# Recognition of CbpM by a designed nanobody

The target was the chaperone modulatory protein CbpM from Betaproteobacteria, and the binder was a nanobody of 121 residues. All structures and binding effects described here, however believable, were computed and not measured.

Target sequence: MSRTPSTVVCEAVELIEGDALSVEQLARLCGVAPQWVLARVRDELLSATWRGGVCTFSATTVWRAQQMAAIERQFDADPALAALVADLSEELQRLRAELAYCRARGL

Starting nanobody: QVQLVETGGGSVQAGDSLTLSCAASERIDDNTIWGWYRQVPGKEREPVAALFIAIDYANYADSVEGRFTISRDNAKNTMYLRMSSLKPEDTAVYYCAAAIIDLGRPMYTYWGQGTQVTVSS

A model of the two together, with the target as the first chain:
């Protein structure tokens, strides 16, 4: 079985590790400048992993960053506000997973 | 599908107040950003004000802060934009919008039909 990442993700993944993304790759996926990504990491609104002096991002962080960028752009929202919305979205995901687990056990 | 219907637009004089209403066809859940945009012909649609419902927080464009107030009435499933100290520069078509924040999906936005606000000197 071959793994075929999306065309955009395949081109972006060439730089570091399988699903790990660079600052430039994340910025491209979010439609923002790389400086946006670095600022959000500096302000602790996005999590990054440092590998050999290079800042990298997980696939989970891609979803969060895309959501934050969309909220900031569409509503002219402060970065902290966009991050708070992302936090709430992640909490909803966690709660829905707990509900699904409870239902699989028969209530 | 959420349907949004704006009312309350019209023609007023500079310095007047006007209140826009946006009625939603369905209950607006906490995972929604419910707000107003405006568009002047030949320009891009721009955000005016938005209510981040989960935290009951209102965000305003710099050009309207201090003059406009966004609010909602949950019982009526209606959002309002109270516009005071209106200026000719506020003349535009105003659109109600509801952006749904869903797990693992891009943000999706429903739009109203728009209502004209005209502010004369």
């Amino acid at each position: 079985m071959s793994r075929t990442p999306s065309t955009v993700v395949c081109e972006a993944v060439e730089l570091i590790e399988g699903d790990a993304l660079s600052v430039e790759q994340l910025a491209r996926l979010c439609g923002v400048a790389p400086q946006w990504v670095l600022a959000r990491v500096r302000d602790e609104l996005l999590s990054a992993t440092w590998r050999g002096g290079v800042c990298t991002f997980s696939a989970t962080t891609v979803w969060r960053a895309q959501q934050m960028a969309a909220i900031e752009r569409q509503f002219d929202a402060d970065p902290a506000l966009a991050a708070l919305v992302a936090d709430l979205s992640e909490e909803l995901q966690r709660l829905r997973a707990e509900l699904a687990y409870c239902r699989a056990r028969g209530l | 599908q959420v349907q949004l219907v704006e009312t309350g637009g019209g023609s007023v004089q500079a310095g007047d107040s006007l209140t826009l209403s946006c009625a939603a066809s369905e209950r607006i859940d906490d995972n929604t950003i419910w707000g107003w945009y405006r568009q002047v012909p030949g320009k891009e649609r721009e955000p005016v004000a938005a209510l981040f419902i989960a935290i009951d927080y209102a965000n305003y464009a710099d050009s309207v802060e201090g003059r406009f107030t966004i609010s909602r009435d949950n019982a009526k499933n209606t959002m309002y934009l109270r516009m005071s100290s209106l200026k000719p520069e506020d003349t535009a078509v105003y659109y109600c919008a509801a952006a749904i924040i869903d797990l693992g999906r891009p943000m999706y936005t429903y739009w109203g039909q728009g209502t004209q606000v005209t502010v004369s000197s």

Numbering runs sequentially along each chain and follows no antibody convention.

The starting design lay against a mostly helical surface. Its Ile33, Tyr37, Pro47, Ala50, Phe52, Ala99 and Met107 surrounded target Phe75, while its Tyr37 and Thr109 hydrogen-bonded to target Gln74. CDR2 covered target Leu81, Leu84 and Val85, and CDR3 reached target Gln67, Ser89 and Gln93. Each mutant was made from, and compared with, the working design, meaning the best found up to that point.

## p.Ile101Thr

The predicted outcome of p.Ile101Thr for engagement of the target was essentially no change. In CDR3, isoleucine had rested on target Gln67 and Ile71. Threonine instead met target Val85 and hydrogen-bonded through its backbone to Ser89, while binder Leu103 picked up target Glu90. Gains and losses may have balanced, and isoleucine was retained.

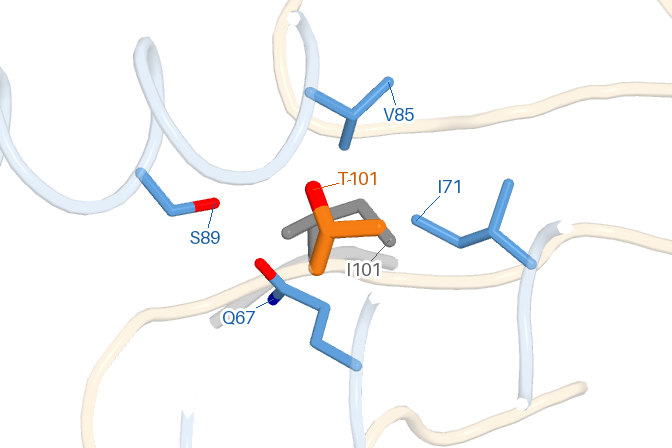
Binder p.Ile101Thr, with the old side chain in gray, the new in orange, and target Gln67, Ile71, Val85 and Ser89 in blue. Dashes in these pictures mark polar contacts in a single prediction; the text goes by what most predictions agree on, which may be fewer bonds.

## p.Leu103Val

Think of p.Leu103Val as a large upgrade to predicted binding. Leucine had touched target Ser89 and Gln93; valine kept both and added Trp63 and Glu90. Target Trp63 also gained packing from binder Ile101 and hydrogen bonds from the backbones of binder Asp102 and Arg105. The shorter side chain probably let CDR3 settle closer to the tryptophan. This mutant became the working design.

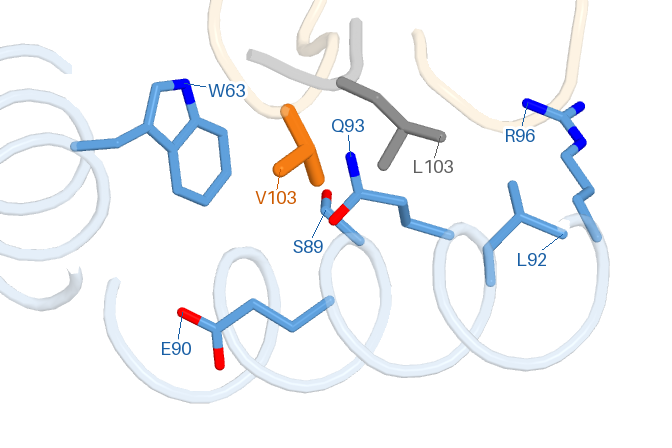
Binder p.Leu103Val beside target Trp63, Ser89, Glu90 and Gln93.

## p.Ile101Leu

With p.Ile101Leu, modelled binding went down. Isoleucine now lay against target Trp63, Ile71 and Val85, whereas leucine met Gln67 and Ile71. Binder Tyr37 also stopped packing against target Gln74. The two isomers are similarly hydrophobic, so the difference presumably came from where the side chain branches. The substitution was dropped.

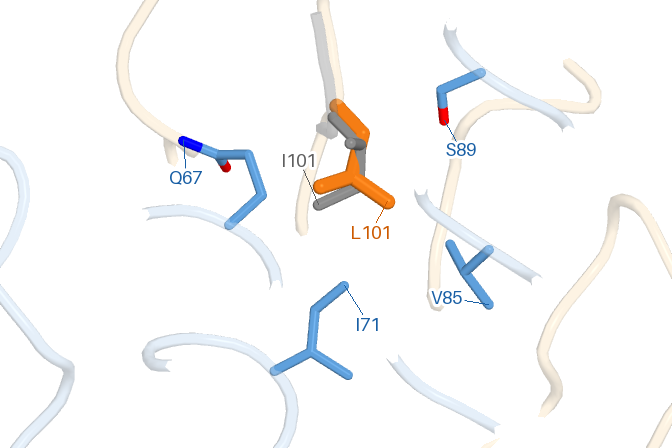
Binder p.Ile101Leu near target Gln67, Ile71, Val85 and Ser89, with the earlier binder superimposed on the new pose.

## p.Ile33Val

When p.Ile33Val was put into CDR1, predicted affinity fell. Isoleucine had spanned target Ile71 and Phe75, but valine, one carbon smaller, reached only Phe75. That carbon seemed to help fill the space between the hydrophobic side chains, and Ile33 stayed.

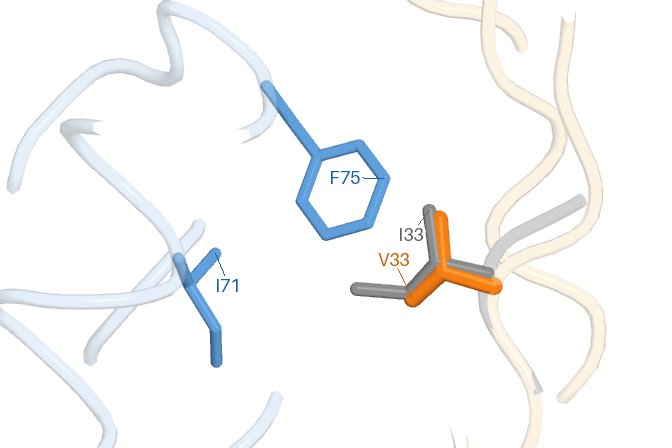
Binder p.Ile33Val with target Ile71 and Phe75.

## p.Arg105Leu/p.Met107Val

The computed effect of p.Arg105Leu/p.Met107Val on binding was strongly negative. In CDR3, the Arg105 backbone had hydrogen-bonded to target Trp63, and Met107 had lain across target Ala70, Gln74 and Phe75. The mutant could not be placed reliably on the target, so its contacts offered no explanation. Neither substitution could be blamed alone, and both were discarded.

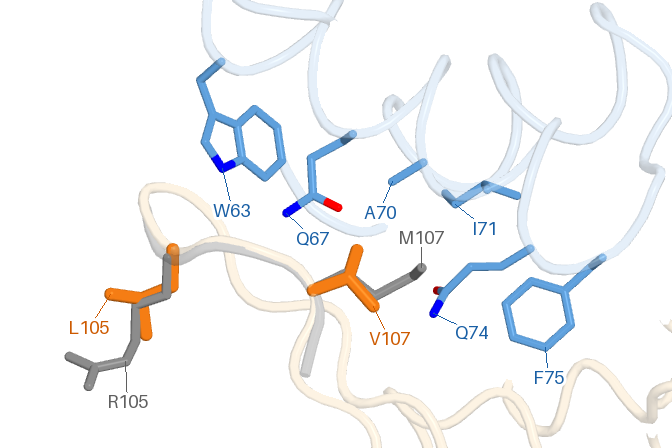
Binder p.Arg105Leu/p.Met107Val with target Trp63, Ala70, Gln74 and Phe75.

## p.Ile101His

For p.Ile101His, the predicted outcome was a loss of binding strength. Histidine hydrogen-bonded to target Gln67 and Ser89 and still touched Val85, but gave up isoleucine's packing against Trp63 and Ile71. Polar groups must shed water to enter an interface, and the new bonds may not have repaid both that cost and the lost packing. The working design was unchanged.

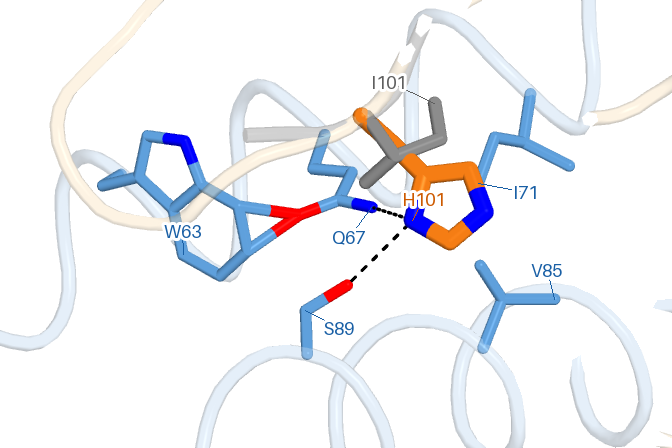
Binder p.Ile101His among target Trp63, Gln67, Ile71, Val85 and Ser89.

## p.Ala54Ile

Think of p.Ala54Ile as an upgrade to modelled binding. Alanine in CDR2 had only grazed target Leu88, whereas isoleucine engaged Val85, Leu88 and Leu92, a hydrophobic stripe along one helix. Binder Ile55 also reached target Leu88, and binder Asp29 formed a salt bridge with target Arg96, although binder Ile101 left target Val85. Better coverage of the stripe was the likely benefit. The substitution was carried forward.

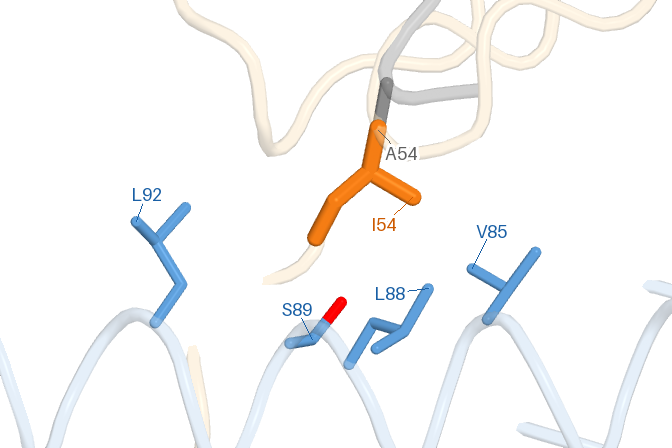
Binder p.Ala54Ile alongside target Val85, Leu88, Ser89 and Leu92.

## p.Ile101Asp

Predicted binding went down sharply with p.Ile101Asp. Isoleucine had been leaning on target Trp63; aspartate instead lay against Gln67 and hydrogen-bonded to it and to Ser89. Binder Ile54 also gained contact with target Ser89. A partly buried charge with no positive partner probably cost much more than these contacts returned, and the mutant was rejected.

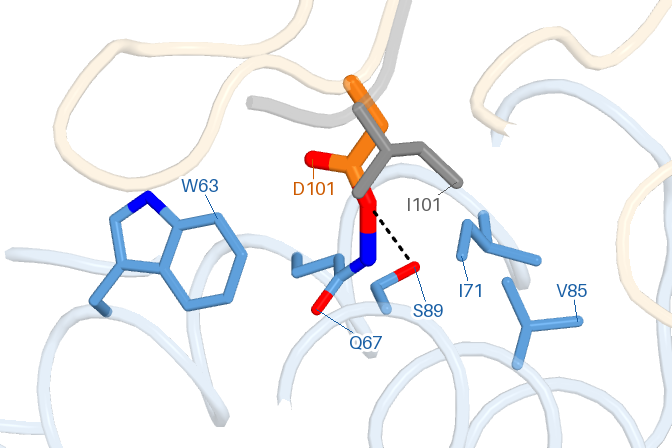
Binder p.Ile101Asp with target Trp63, Gln67, Ile71, Val85 and Ser89.

## p.Arg105Lys

When p.Arg105Lys was introduced, computed affinity held. Both residues hydrogen-bonded to target Trp63 and Gln67 through the binder's backbone, which would explain why exchanging one positive side chain for another mattered little. The working design kept arginine.

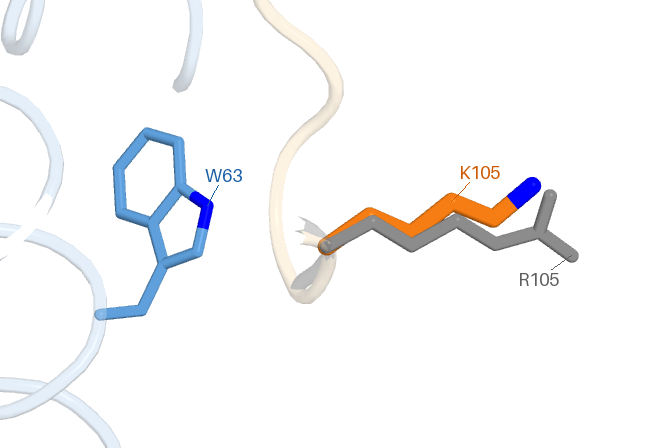
Binder p.Arg105Lys next to target Trp63.

## p.Val103Pro

The predicted effect of p.Val103Pro on binding was neutral. Valine had contacted target Trp63, Glu90 and Gln93, with a backbone hydrogen bond to Gln93. Proline lost that bond and Trp63 but added Ser89, and binder Ile101 regained target Val85. The compact ring apparently offered an equivalent fit, and it was not adopted.

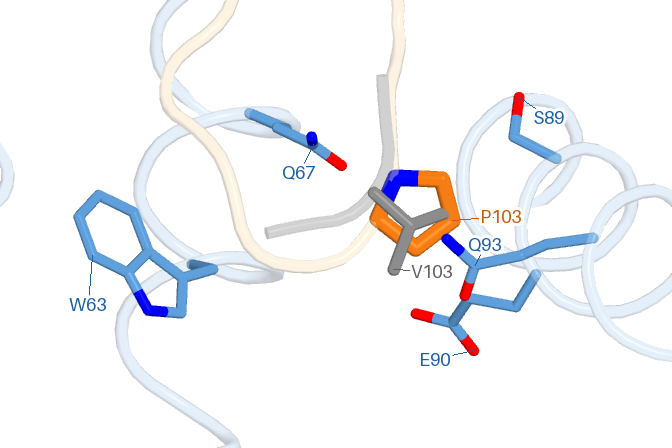
Binder p.Val103Pro near target Trp63, Ser89, Glu90 and Gln93.

## p.Asp29Glu/p.Val103Phe

The modelled outcome of p.Asp29Glu/p.Val103Phe was weaker engagement. Glutamate in CDR1 preserved the salt bridge to target Arg96. Phenylalanine kept target Glu90 and the backbone bond to Gln93, but no longer packed against Trp63 or Gln93. Binder Ile101 gained target Ser89, while binder Ile55 lost target Leu88. The bulky ring was the more plausible cause, though the substitutions were not separated. Neither was kept.

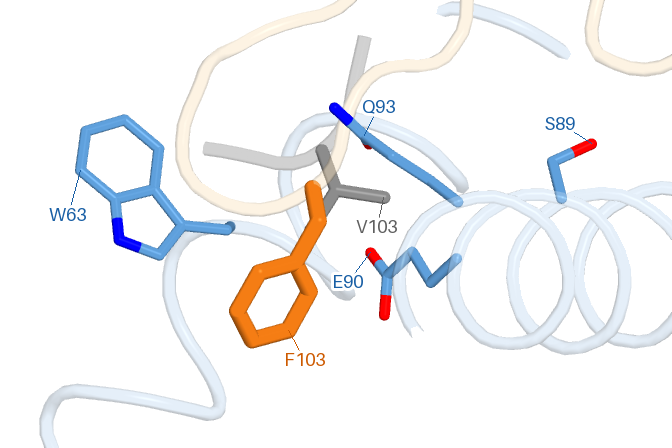
Binder p.Val103Phe with target Trp63, Ser89, Glu90 and Gln93.

## p.Val103Asn

Think of p.Val103Asn as neutral for predicted binding. Asparagine retained the packing and backbone bond at target Gln93 but let go of Trp63 and Glu90, and binder Ile55 lost target Leu88. In possible compensation, binder Ile54 and Ile101 reached target Ser89, and binder Met107 reached target Ile71. Valine remained, although the position appeared to accept a small polar residue.

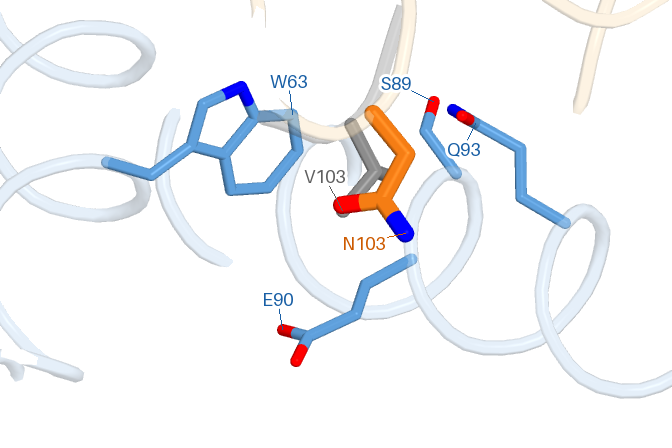
Binder p.Val103Asn beside target Trp63, Ser89, Glu90 and Gln93.

## p.Ile33Arg

With p.Ile33Arg, computed binding dropped steeply. The nanobody adopted a different pose, in which arginine touched target Leu15 instead of isoleucine's partners, Ile71 and Phe75. A long, charged side chain was probably incompatible with that hydrophobic site. The mutant was set aside.

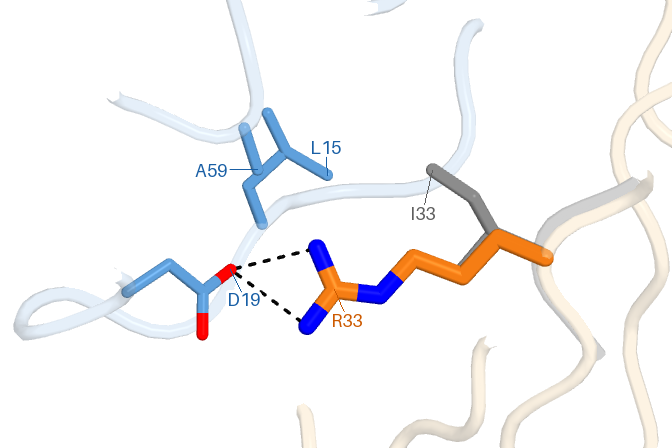
Binder p.Ile33Arg near target Leu15, Asp19 and Ala59, with the earlier binder superimposed on the new pose.

## p.Asp30Glu/p.Arg105Leu

When p.Asp30Glu/p.Arg105Leu went into the binder, predicted affinity rose. Asp30 in CDR1 had merely brushed target Leu92, but the longer glutamate formed a salt bridge with target Arg96. Binder Leu105 maintained the backbone bonds to target Trp63 and Gln67. The salt bridge offered a plausible explanation, although either substitution could have contributed. Both entered the working design.

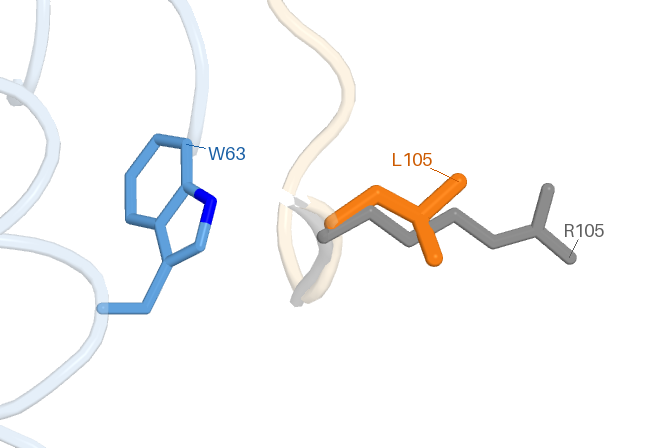
Binder p.Arg105Leu next to target Trp63.

## p.Ile101Leu in a new background

This time the modelled effect of p.Ile101Leu on binding was neutral. Leucine kept target Ile71 and exchanged Trp63 for Gln67. Binder Val103 lost target Ser89, and binder Leu105 lost its backbone bond to target Gln67. These contacts did not explain why a previously unfavorable substitution was now tolerated. Isoleucine was retained.

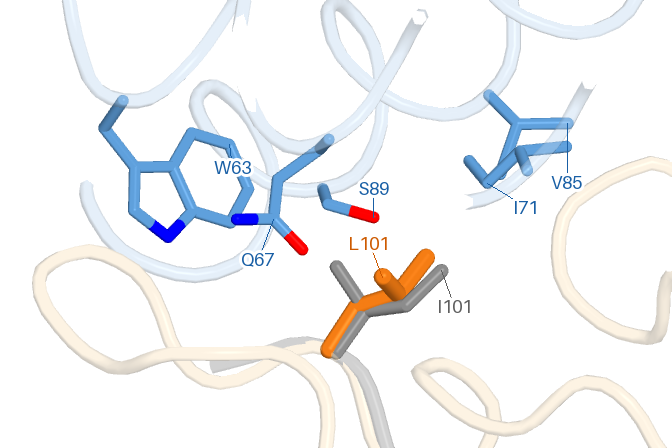
Binder p.Ile101Leu among target Trp63, Gln67, Ile71, Val85 and Ser89.

## p.Ile55Val/p.Met107Leu

The predicted outcome of p.Ile55Val/p.Met107Leu was little change in binding. Valine in CDR2 stayed on target Leu84 and traded Leu88 for Val85. Leucine in CDR3 kept target Ala70 but lacked methionine's contacts with Gln74 and Phe75. Other binder residues may have covered those two sufficiently. The pair was not carried forward.

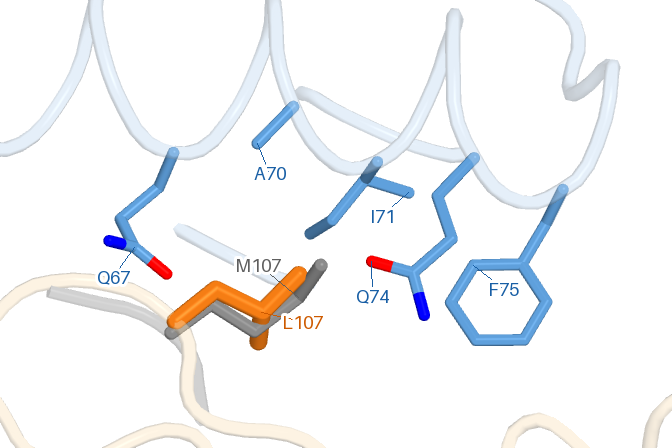
Binder p.Met107Leu with target Ala70, Ile71, Gln74 and Phe75.

## p.Tyr57Phe/p.Ile101Leu

Think of p.Tyr57Phe/p.Ile101Leu as a neutral pair for computed binding. Either aromatic ring in CDR2 rested on target Leu81, suggesting that the hydroxyl contributed little. Leucine kept target Trp63 and Ile71 and added Gln67. Against that, binder Ile55 lost target Leu88, binder Val103 lost target Ser89, and binder Leu105 lost its backbone bond to target Gln67. The working design stood.

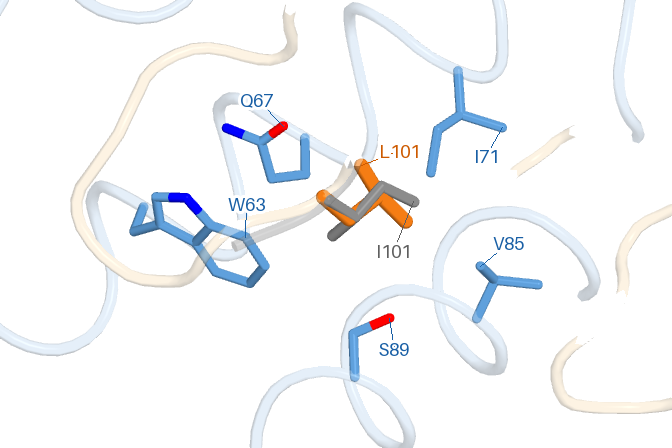
Binder p.Ile101Leu near target Trp63, Gln67 and Ile71, with the earlier binder superimposed on the new pose.

## p.Phe52Leu

Predicted binding went far down with p.Phe52Leu. The phenylalanine in CDR2 had joined target Ile71 and Phe75 on one helix to Leu81 and Val85 on the next. Leucine touched only Val85, so hydrophobic character apparently could not replace the ring's breadth. Phe52 was kept.

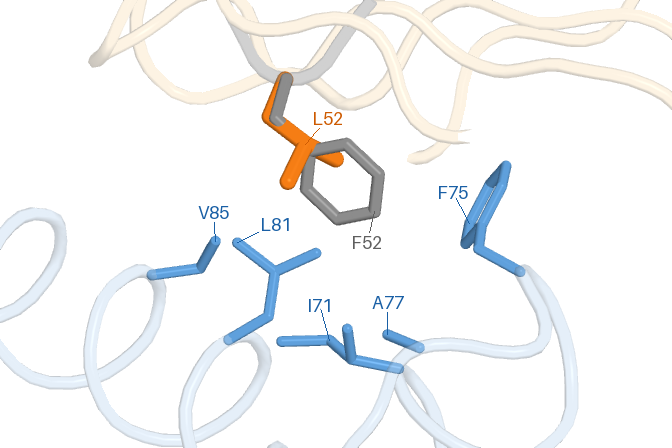
Binder p.Phe52Leu among target Ile71, Phe75, Ala77, Leu81 and Val85.

## p.Ile33Val/p.Pro106Phe

When p.Ile33Val/p.Pro106Phe was introduced, modelled affinity fell. Valine again kept target Phe75 and lost Ile71. In CDR3, proline had skimmed target Gln67, and phenylalanine only skimmed Gln66 and Gln67. Binder Ile54 lost target Val85, while binder Met107 exchanged target Gln74 for Ile71. The result matched that of p.Ile33Val alone, leaving the phenylalanine's contribution uncertain. Neither substitution was adopted.

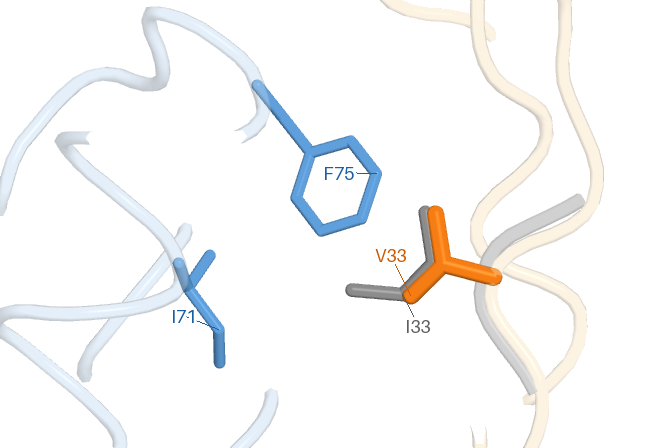
Binder p.Ile33Val beside target Ile71 and Phe75.

## The final design

The best design carried p.Asp30Glu/p.Ala54Ile/p.Leu103Val/p.Arg105Leu. It was predicted to bind far better than the starting nanobody, and its interface was modelled with confidence.

Final nanobody: QVQLVETGGGSVQAGDSLTLSCAASERIDENTIWGWYRQVPGKEREPVAALFIIIDYANYADSVEGRFTISRDNAKNTMYLRMSSLKPEDTAVYYCAAAIIDVGLPMYTYWGQGTQVTVSS

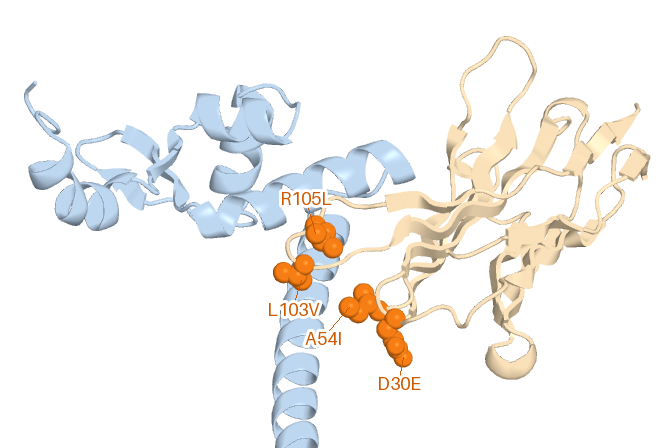
The whole final complex, with CbpM in pale blue, the nanobody in pale orange, and side chains that differ from the start as orange spheres.

## What CbpM asked of a binder

The predictions favored a closely fitted hydrophobic center over target Ile71 and Phe75. Binder position 52 was best served by a broad aromatic ring, and position 33 by isoleucine, where valine fell short and arginine upset the pose. Binder Tyr37, Asn59 and Thr109 supplied hydrogen bonds around this center but were never varied. Met107 covered its edge; leucine there was tolerated, while valine remained suspect, each having been tried only in a pair.

Along the target helix bearing Val85, Leu88 and Leu92, the models preferred isoleucine to alanine at binder position 54. Acidic residues at binder positions 29 and 30 paired with target Arg96, although their contribution was never isolated.

In CDR3, the predictions favored a backbone seated against target Trp63. Position 103 suited compact valine, proline or asparagine, while position 105 bonded through its main chain and accepted charged or nonpolar residues. Nothing surpassed isoleucine at position 101, though threonine matched it in the starting design and leucine in the last. The choices to avoid, by these predictions, were bulk at position 103, histidine or aspartate at 101 despite their hydrogen bonds, charge at 33, and smaller side chains at 33 or 52.